# Mutations in a minibinder against a bS18 acetyltransferase

The target was [ribosomal protein bS18]-alanine N-acetyltransferase from Nitrosomonadales.

Target sequence: MSAVLNNAPSFRPMCLDDLDKVMASELKIYSHPWTFGNFRDSLNAGYSCWIYEYGESLIGYGLVMLAAGEAHLLNVGIAKEWQRQGMGRKLMQHLIKVSREYQAEFMFLEVRPSNIPAIRLYEDIGFNEMAIRKNYYPAHGGREDAVLMGMTL

Starting binder sequence: MSSRLTYREYMEELFREVKKDLLPLTERWVEKMVELFNGDPEAIERQFRSRIEVLRYYLIKRLGLTEEQASEILNAMWEVFRAKMRELRRRRGR

Co-folded model of the target and the binder:
């Protein structure tokens, strides 16, 4: 039994060498994915960027900007083969833990109104819809609003 | 728009826009919470207080509204919350 416990899913800091795998997954997950440059710039800015992995398999990734008592979730993704298994909640719990260790008092995120599964997860975790940011996201035929959500940490 | 607003004019416009947006959201928020918490008024109010705490911080620290402006918005939201909760209790608690 003991050998199985040595290969459990885990979190580690993201590095530039991870970005090809992250981009491959991002392109499969989102209709309007981040660019490679967005991820690279986040790493170079020193944001809190994380890989969620099982062995060599990428489960997911999460990027948080931590500053001035705030945590801002910039991007989060779960690879398709790992979806609907509770991994999104576990990744969010990790990012919340990291944000609390930084002594952030609030966490914020923006989400497309059309992303119902993410909104449900965020509400279940404790996020509240706070405001609409008009025309925040690119979309086919124009732009889409963002739902601003926040929670106390 | 070719004209520039003064800081005061900009902040007054921001205040009005934020208030205009948040009040209808409060009604929709209550309706959602009634479903999520199975009509439990204490649970719904606890979540609303958490929302108010986060929003007060956001309005003042992130948007730069004054404490008076933020309190005006939040008090109006409380009035909407209480009115909507009374309406829904009458319909569910027959």
């Amino acid at each position: 039994m003991s050998a199985v416990l040595n290969n459990a899913p885990s979190f580690r800091p993201m590095c530039l060498d991870d970005l090809d795998k992250v981009m491959a997954s991002e392109l499969k997950i989102y209709s309007h994915p981040w660019t490679f440059g967005n991820f690279r710039d986040s790493l170079n800015a020193g944001y809190s960027c994380w890989i969620y992995e099982y062995g060599e398999s990428l489960i997911g990734y999460g990027l948080v900007m931590l500053a001035a008592g705030e945590a801002h979730l910039l991007n989060v993704g779960i690879a398709k083969e790992w979806q609907r298994q509770g991994m999104g909640r576990k990744l969010m719990q990790h990012l919340i833990k990291v944000s609390r260790e930084y002594q952030a008092e609030f966490m914020f995120l923006e989400v497309r109104p059309s992303n119902i599964p993410a909104i449900r997860l965020y509400e279940d975790i404790g996020f509240n819809e706070m405001a609409i940011r008009k025309n925040y996201y690119p979309a086919h035929g124009g732009r889409e609003d963002a739902v601003l959500m926040g929670m106390t940490l | 728009m070719s004209s520039r607003l003064t800081y005061r004019e900009y902040m007054e416009e921001l205040f009005r826009e934020v208030k205009k947006d948040l009040l209808p959201l409060t009604e929709r928020w209550v309706e959602k919470m009634v479903e999520l918490f199975n009509g439990d008024p204490e649970a719904i109010e606890r979540q609303f207080r958490s929302r108010i705490e986060v929003l007060r911080y956001y309005l003042i620290k992130r948007l730069g509204l004054t404490e008076e402006q933020a309190s005006e918005i939040l008090n109006a939201m409380w009035e909407v919350f209480r009115a909507k909760m009374r309406e829904l209790r009458r319909r569910r608690g027959r």

All structures and binding outcomes were computed predictions, and none was measured experimentally.

## Binder contacts from target Glu70 to Thr152

L36R with Y57Q was predicted to bind worse than the starting design, which served as the first reference. Binder Leu36, on helix 1, had only grazed target Glu123, whereas Tyr57, on helix 2, had hydrogen-bonded to target Glu70 and packed against Glu70, Phe106 and Phe108. The mutant could not be placed reliably on the target. Loss of the aromatic ring was a plausible cause, but its effect could not be separated from that of the new arginine.

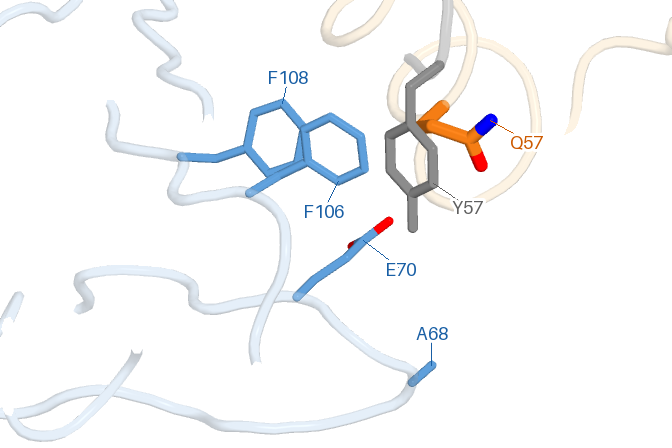
Y57Q is shown near target Glu70, Phe106 and Phe108, with the old side chain gray, the new one orange and target residues blue. The close-ups each come from a single predicted structure, whose polar contacts are dashed; some don't hold up in repeat predictions, and the text doesn't count them.

With K32Q and E53Y present, the binder's hold was predicted to loosen. Binder Lys32, on helix 1, had formed a salt bridge with target Glu123, and binder Glu53, on helix 2, had rested against target Thr152. Neutral glutamine cannot preserve a charge pair, which may have mattered, although the mutant's placement was too uncertain to reveal new contacts.

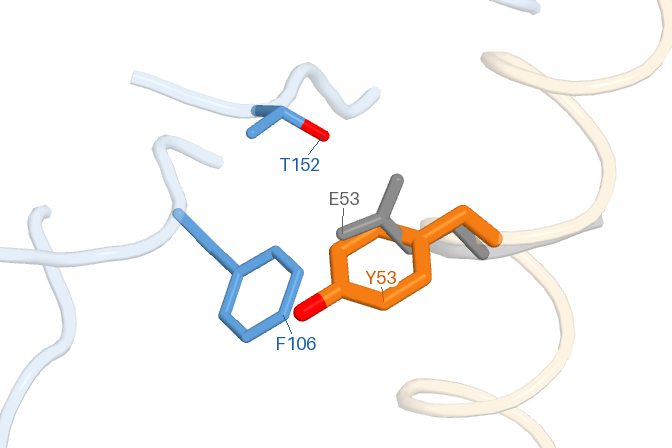
E53Y is shown with target Phe106 and Thr152.

The E53F/Y57V mutant looked like a worse binder than the reference in the model. It replaced both the binder glutamate beside target Thr152 and the tyrosine spanning target Glu70, Phe106 and Phe108. No dependable binding geometry emerged. Valine lacks tyrosine's reach and hydrogen-bonding group, and a ring at binder position 53 apparently offered no adequate substitute.

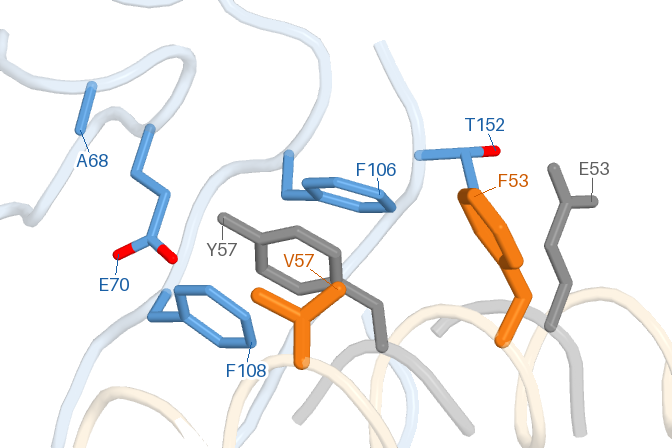
Y57V and E53F are shown with target Glu70, Phe106, Phe108 and Thr152.

In terms of predicted binding, L22F with L25V was a step backward. Both helix 1 leucines had made only glancing contact, Leu22 with target Met130 and Leu25 with target Glu129, Met130 and Ala131. These marginal contacts did not explain the decline, and the mutant's position on the target remained unresolved.

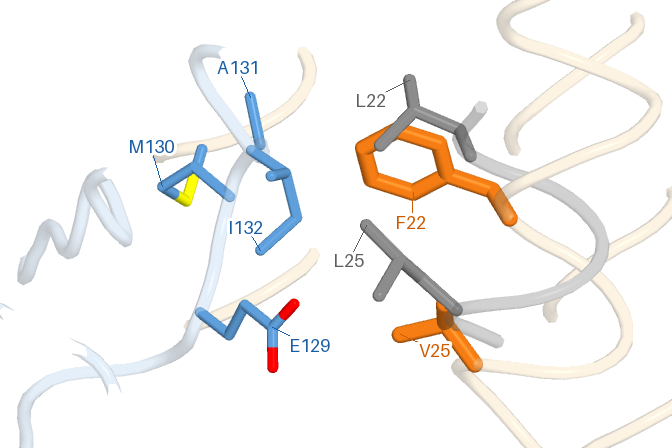
L25V and L22F are shown with target Glu129, Met130, Ala131 and Ile132.

## Helix 2 beside target Asn128 and Phe106

For Q47R with Y57H, the call was far better predicted binding. Binder Gln47, on helix 2, had hydrogen-bonded to target Asn128. Arginine kept that bond, packed against target Gly126 and Asn128, and added hydrogen bonds to the target backbone at Glu123 and Phe127, a role suited to its long, donor-rich side chain. Binder His57 reproduced the tyrosine's contacts, while binder Leu25 and Trp29 settled against target Glu129 and Asn128, respectively. The contacts pointed toward the arginine, although neither mutation was tested alone. Both were carried forward in the new reference.

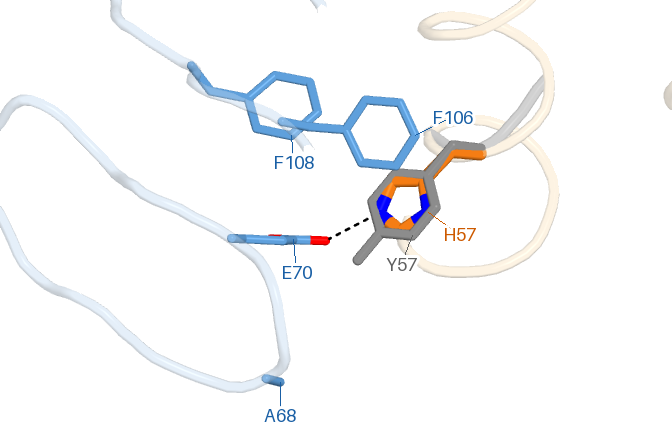
Y57H is shown with target Glu70, Phe106 and Phe108.

With R51W and R82Y added, the binder's hold was predicted to tighten. Binder Trp51, on helix 2, lay against target Asn128 and hydrogen-bonded to the Glu129 backbone, just as arginine had. Binder position 82, on helix 3, made no lasting target contact before or after. Binder Lys32 and Tyr58 gained packing against target Glu123 and Met130, respectively, but packing was lost between binder Trp29 and Arg47 and target Asn128, and between binder Val54 and target Thr152. This exchange did not clearly explain the gain. Both mutations joined the reference.

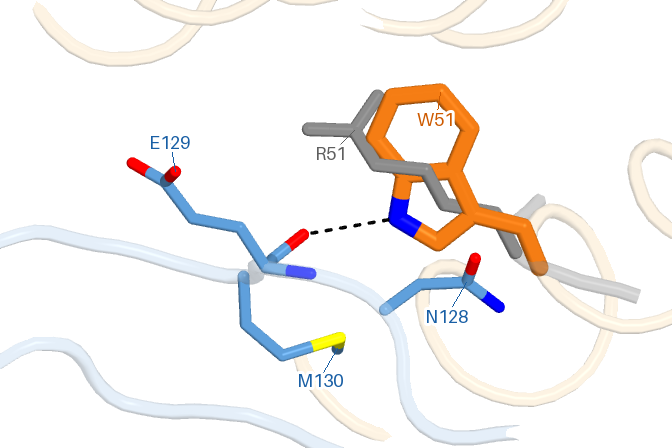
R51W is shown with target Asn128, Glu129 and Met130.

As modelled, the E53R/H57Y mutant looked neither better nor worse than the reference and was not retained. Binder Arg53 kept the glutamate's packing against target Phe106 and Thr152 and added a salt bridge to target Glu105. Binder Tyr57 made the same contacts as histidine. Unless opposing effects cancelled, either ring was acceptable and the added charge pair contributed little.

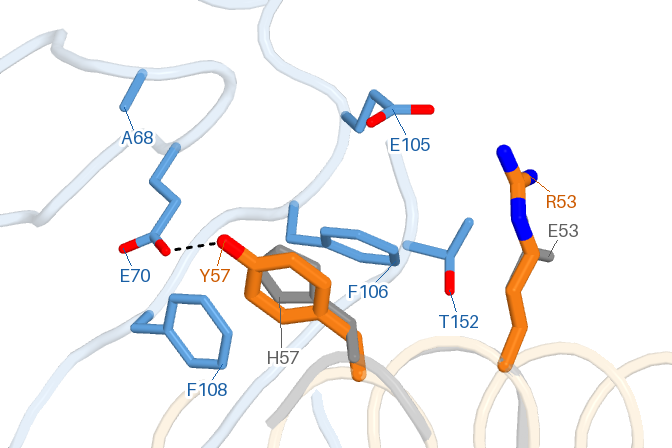
H57Y and E53R are shown with target Glu70, Glu105, Phe106, Phe108 and Thr152.

## Helix 1 and the surface around target Phe108 and Met130

In terms of predicted binding, V18E with V30F was neither a gain nor a loss, and the reference stood. Neither helix 1 position engaged the target steadily with either side chain, which probably explained why such large chemical changes were tolerated.

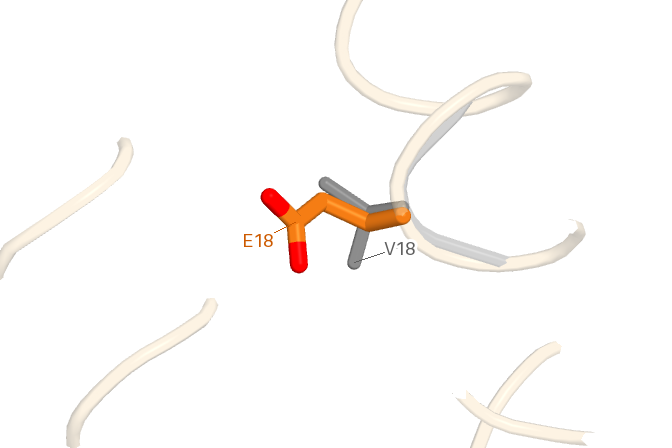
V18E is shown, with no target residue near enough to draw.

For L22F with V54S, the prediction was far worse binding. Binder Val54, on helix 2, had sat against a largely nonpolar patch formed by target Phe106, Phe108, Met130, Gly150 and Met151. Of that packing, serine kept only the Phe106 contact, though it added a backbone hydrogen bond to target Thr152. Binder Phe22 packed against target Met130, which leucine had merely brushed. The likeliest inference was that a small polar residue left the patch poorly covered, although L22F had also appeared in an earlier unfavorable mutant.

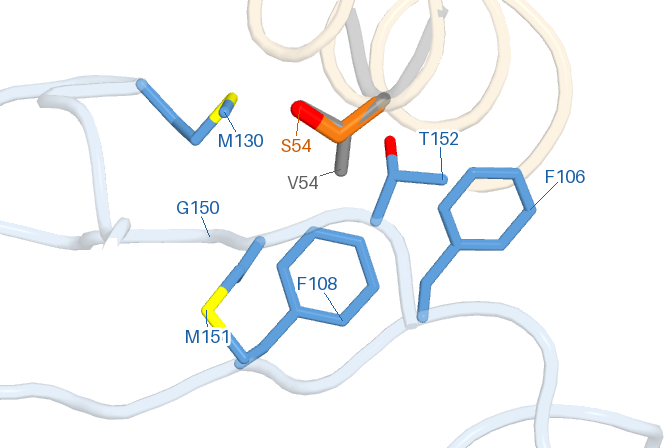
V54S is shown with target Phe106, Phe108, Met130, Gly150, Met151 and Thr152.

With W29Y and H57W present, the binder's hold was expected to loosen greatly. On binder helix 1, Trp29 had hydrogen-bonded to target Asn128; tyrosine instead bonded to target Glu123 and the Glu129 backbone and packed against these residues and Asn128. Binder Trp57 retained histidine's packing but lost its hydrogen bond to target Glu70. The larger ring may have misplaced its donor, although either mutation could have caused the decline.

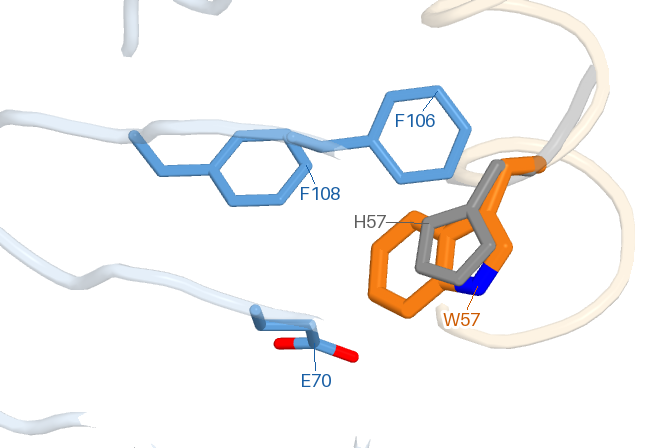
H57W is shown with target Glu70, Phe106 and Phe108.

The K32G/L55F mutant looked like a far worse binder than the reference in the prediction. Glycine at binder position 32 gave up the packing and salt bridge with target Glu123, and it also tends to destabilize helices. On binder helix 2, Phe55 lay against target Met130 as leucine had. Loss of the lysine was the more visible explanation, but a cost from the bulkier phenylalanine could not be excluded.

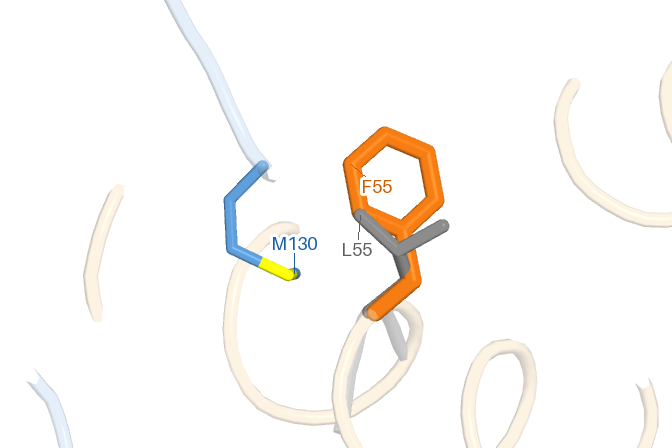
L55F is shown with target Met130.

In terms of computed binding, W29L with R62H was level with the reference and was not adopted. Binder Leu29 lost tryptophan's hydrogen bond to target Asn128 and only skimmed the surface. Binder Arg62, on helix 2, had formed a salt bridge with target Glu70 while lying near the like-charged target Arg133; histidine instead hydrogen-bonded to and packed against Glu70. Relief of repulsion may have offset the lost attraction.

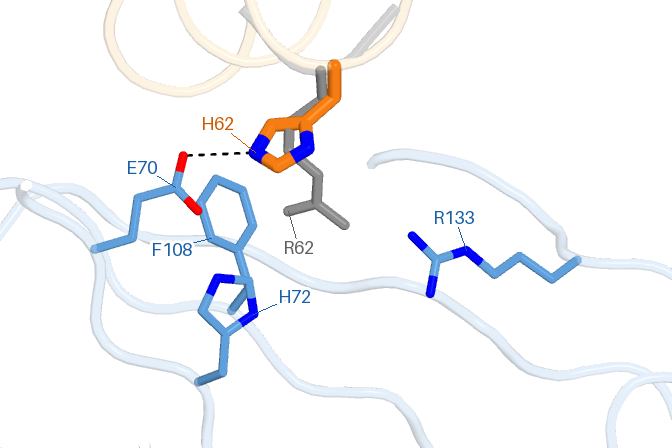
R62H is shown with target Glu70, His72, Phe108 and Arg133.

For K32Y with V54W, the call was far worse predicted binding. The binder shifted on the target, and its Tyr32 met target Ile116 and Ile119 in place of the salt bridge to Glu123. Binder Trp54 covered much of valine's patch but missed target Phe108, while binder Trp29 and Arg47 lost their hydrogen bonds to target Asn128. Tryptophan may have been too bulky for the valine site, though the tyrosine could also have driven the movement.

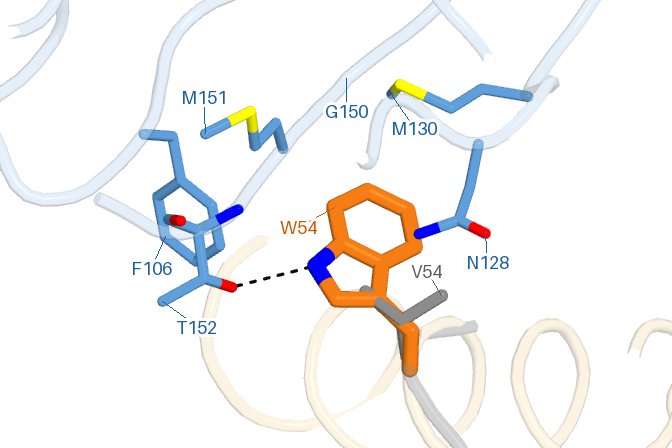
V54W is shown with target Phe106, Asn128, Met130 and Thr152, with the old binder superimposed on the new pose.

## Polar contacts and neighboring packing along the target strands

With R47I and E53D present, the binder's hold was predicted to loosen sharply. Binder Ile47 made none of arginine's hydrogen bonds to target Glu123, Phe127 and Asn128, and scarcely reached the last. The shorter binder Asp53 largely withdrew from target Phe106 and Thr152. The result was consistent with a need for a long hydrogen-bond donor at binder position 47, although both sites lost contact.

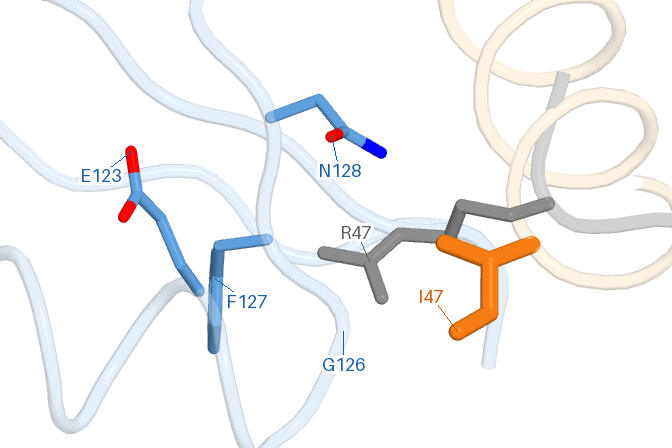
R47I is shown with target Glu123, Gly126, Phe127 and Asn128.

The modelled E53R/R62D mutant looked like neither a better nor a worse binder, leaving the reference unchanged. Binder Arg53 preserved packing against target Phe106 and Thr152. Binder Asp62 replaced the salt bridge to target Glu70 with a like-charge approach, but removed the repulsion with target Arg133. Between these opposite target charges, binder position 62 appeared to have little net preference.

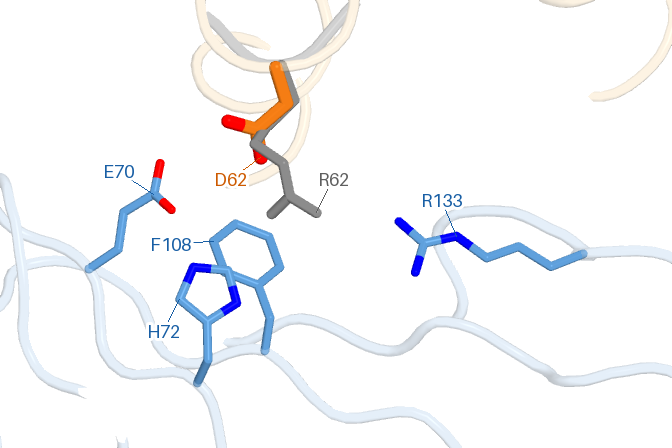
R62D is shown with target Glu70, His72, Phe108 and Arg133.

In terms of predicted binding, K32H with W51L brought neither gain nor loss and was not carried forward. Binder His32 still packed against target Glu123, with a hydrogen bond replacing the salt bridge, so a full charge pair seemed dispensable. Binder Leu51 stayed against target Asn128 but lost the bond to the Glu129 backbone, suggesting that packing might suffice there.

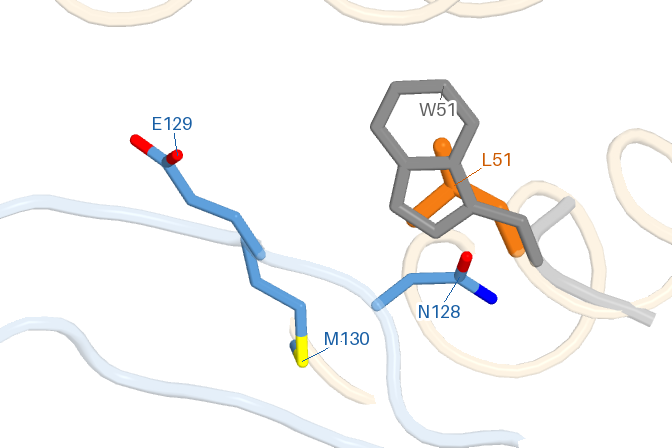
W51L is shown with target Asn128, Glu129 and Met130.

For V54M with H57L, the prediction was far worse binding. Binder Met54 kept all of valine's contacts and also reached target Thr152. Binder Leu57, however, retained only target Phe106, losing Phe108 and Glu70. This again suggested that binder position 57 needed a hydrogen-bonding ring, although crowding by methionine may have contributed, as binder Ser50 and Glu53 lost contacts with target Thr152.

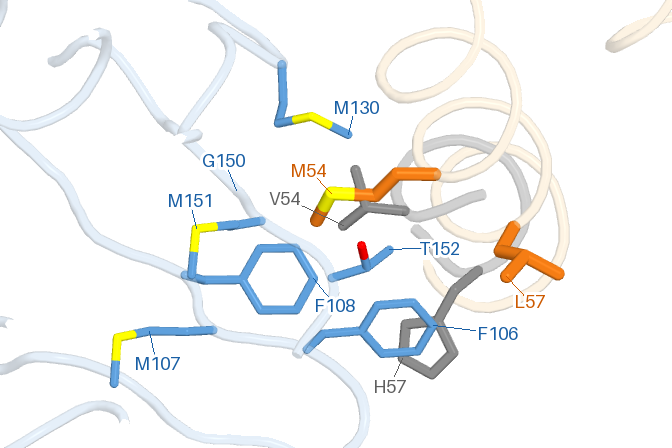
V54M and H57L are shown with target Phe106, Phe108, Met130 and Thr152.

With L25K and Y58W present, the binder's hold was expected to loosen. Binder Lys25 exchanged leucine's packing against target Glu129 for a salt bridge. On binder helix 2, Trp58 kept tyrosine's contacts with target Met130 and Leu148 and added Ala131. These apparently favorable contacts did not explain the decline.

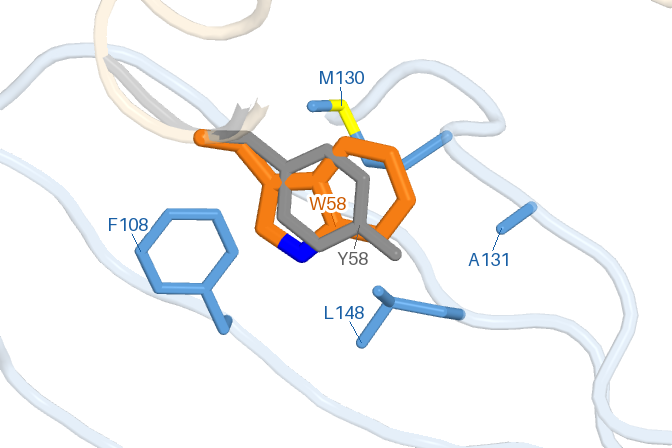
Y58W is shown with target Phe108, Met130, Ala131 and Leu148.

## The interface as a whole

The best design carried Q47R, R51W, Y57H and R82Y. Its interface was modelled with confidence, and it was predicted to bind far better than the starting design.

Final binder sequence: MSSRLTYREYMEELFREVKKDLLPLTERWVEKMVELFNGDPEAIERRFRSWIEVLRHYLIKRLGLTEEQASEILNAMWEVFYAKMRELRRRRGR

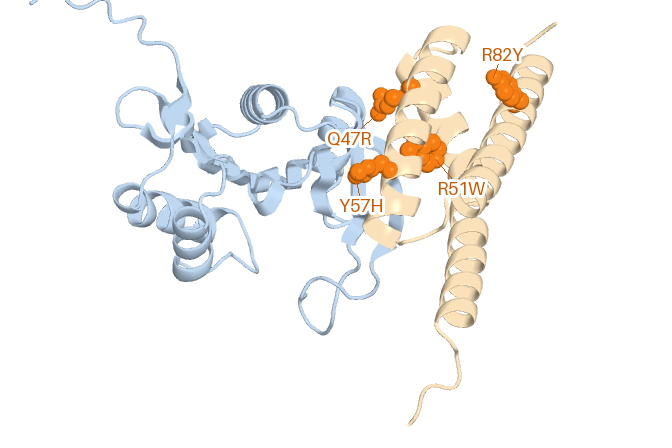
The final complex is shown with the target pale blue, the binder pale orange and side chains that differ from the start as orange spheres.

Because mutations came in pairs, preferences at single positions remained inferences. The predictions favored an interface carried mainly by binder helix 2: arginine at position 47 to reach target Asn128 and the nearby backbone, compact valine at 54 on the target's nonpolar patch, and histidine or tyrosine at 57 to bond with target Glu70 while covering Phe106 and Phe108. Support came from binder tryptophan or leucine at 51, from binder Leu55 and Tyr58 over target Met130, and from binder lysine or histidine at 32 facing target Glu123. Binder position 62 tolerated either charge, and 53 accepted glutamate or arginine.

The predictions disfavored mutants with isoleucine at binder position 47, a polar or larger residue at 54, a nonaromatic residue or tryptophan at 57, or glycine, glutamine or tyrosine at 32. They favored preserving the fit at these sites over simply adding bulk or salt bridges elsewhere.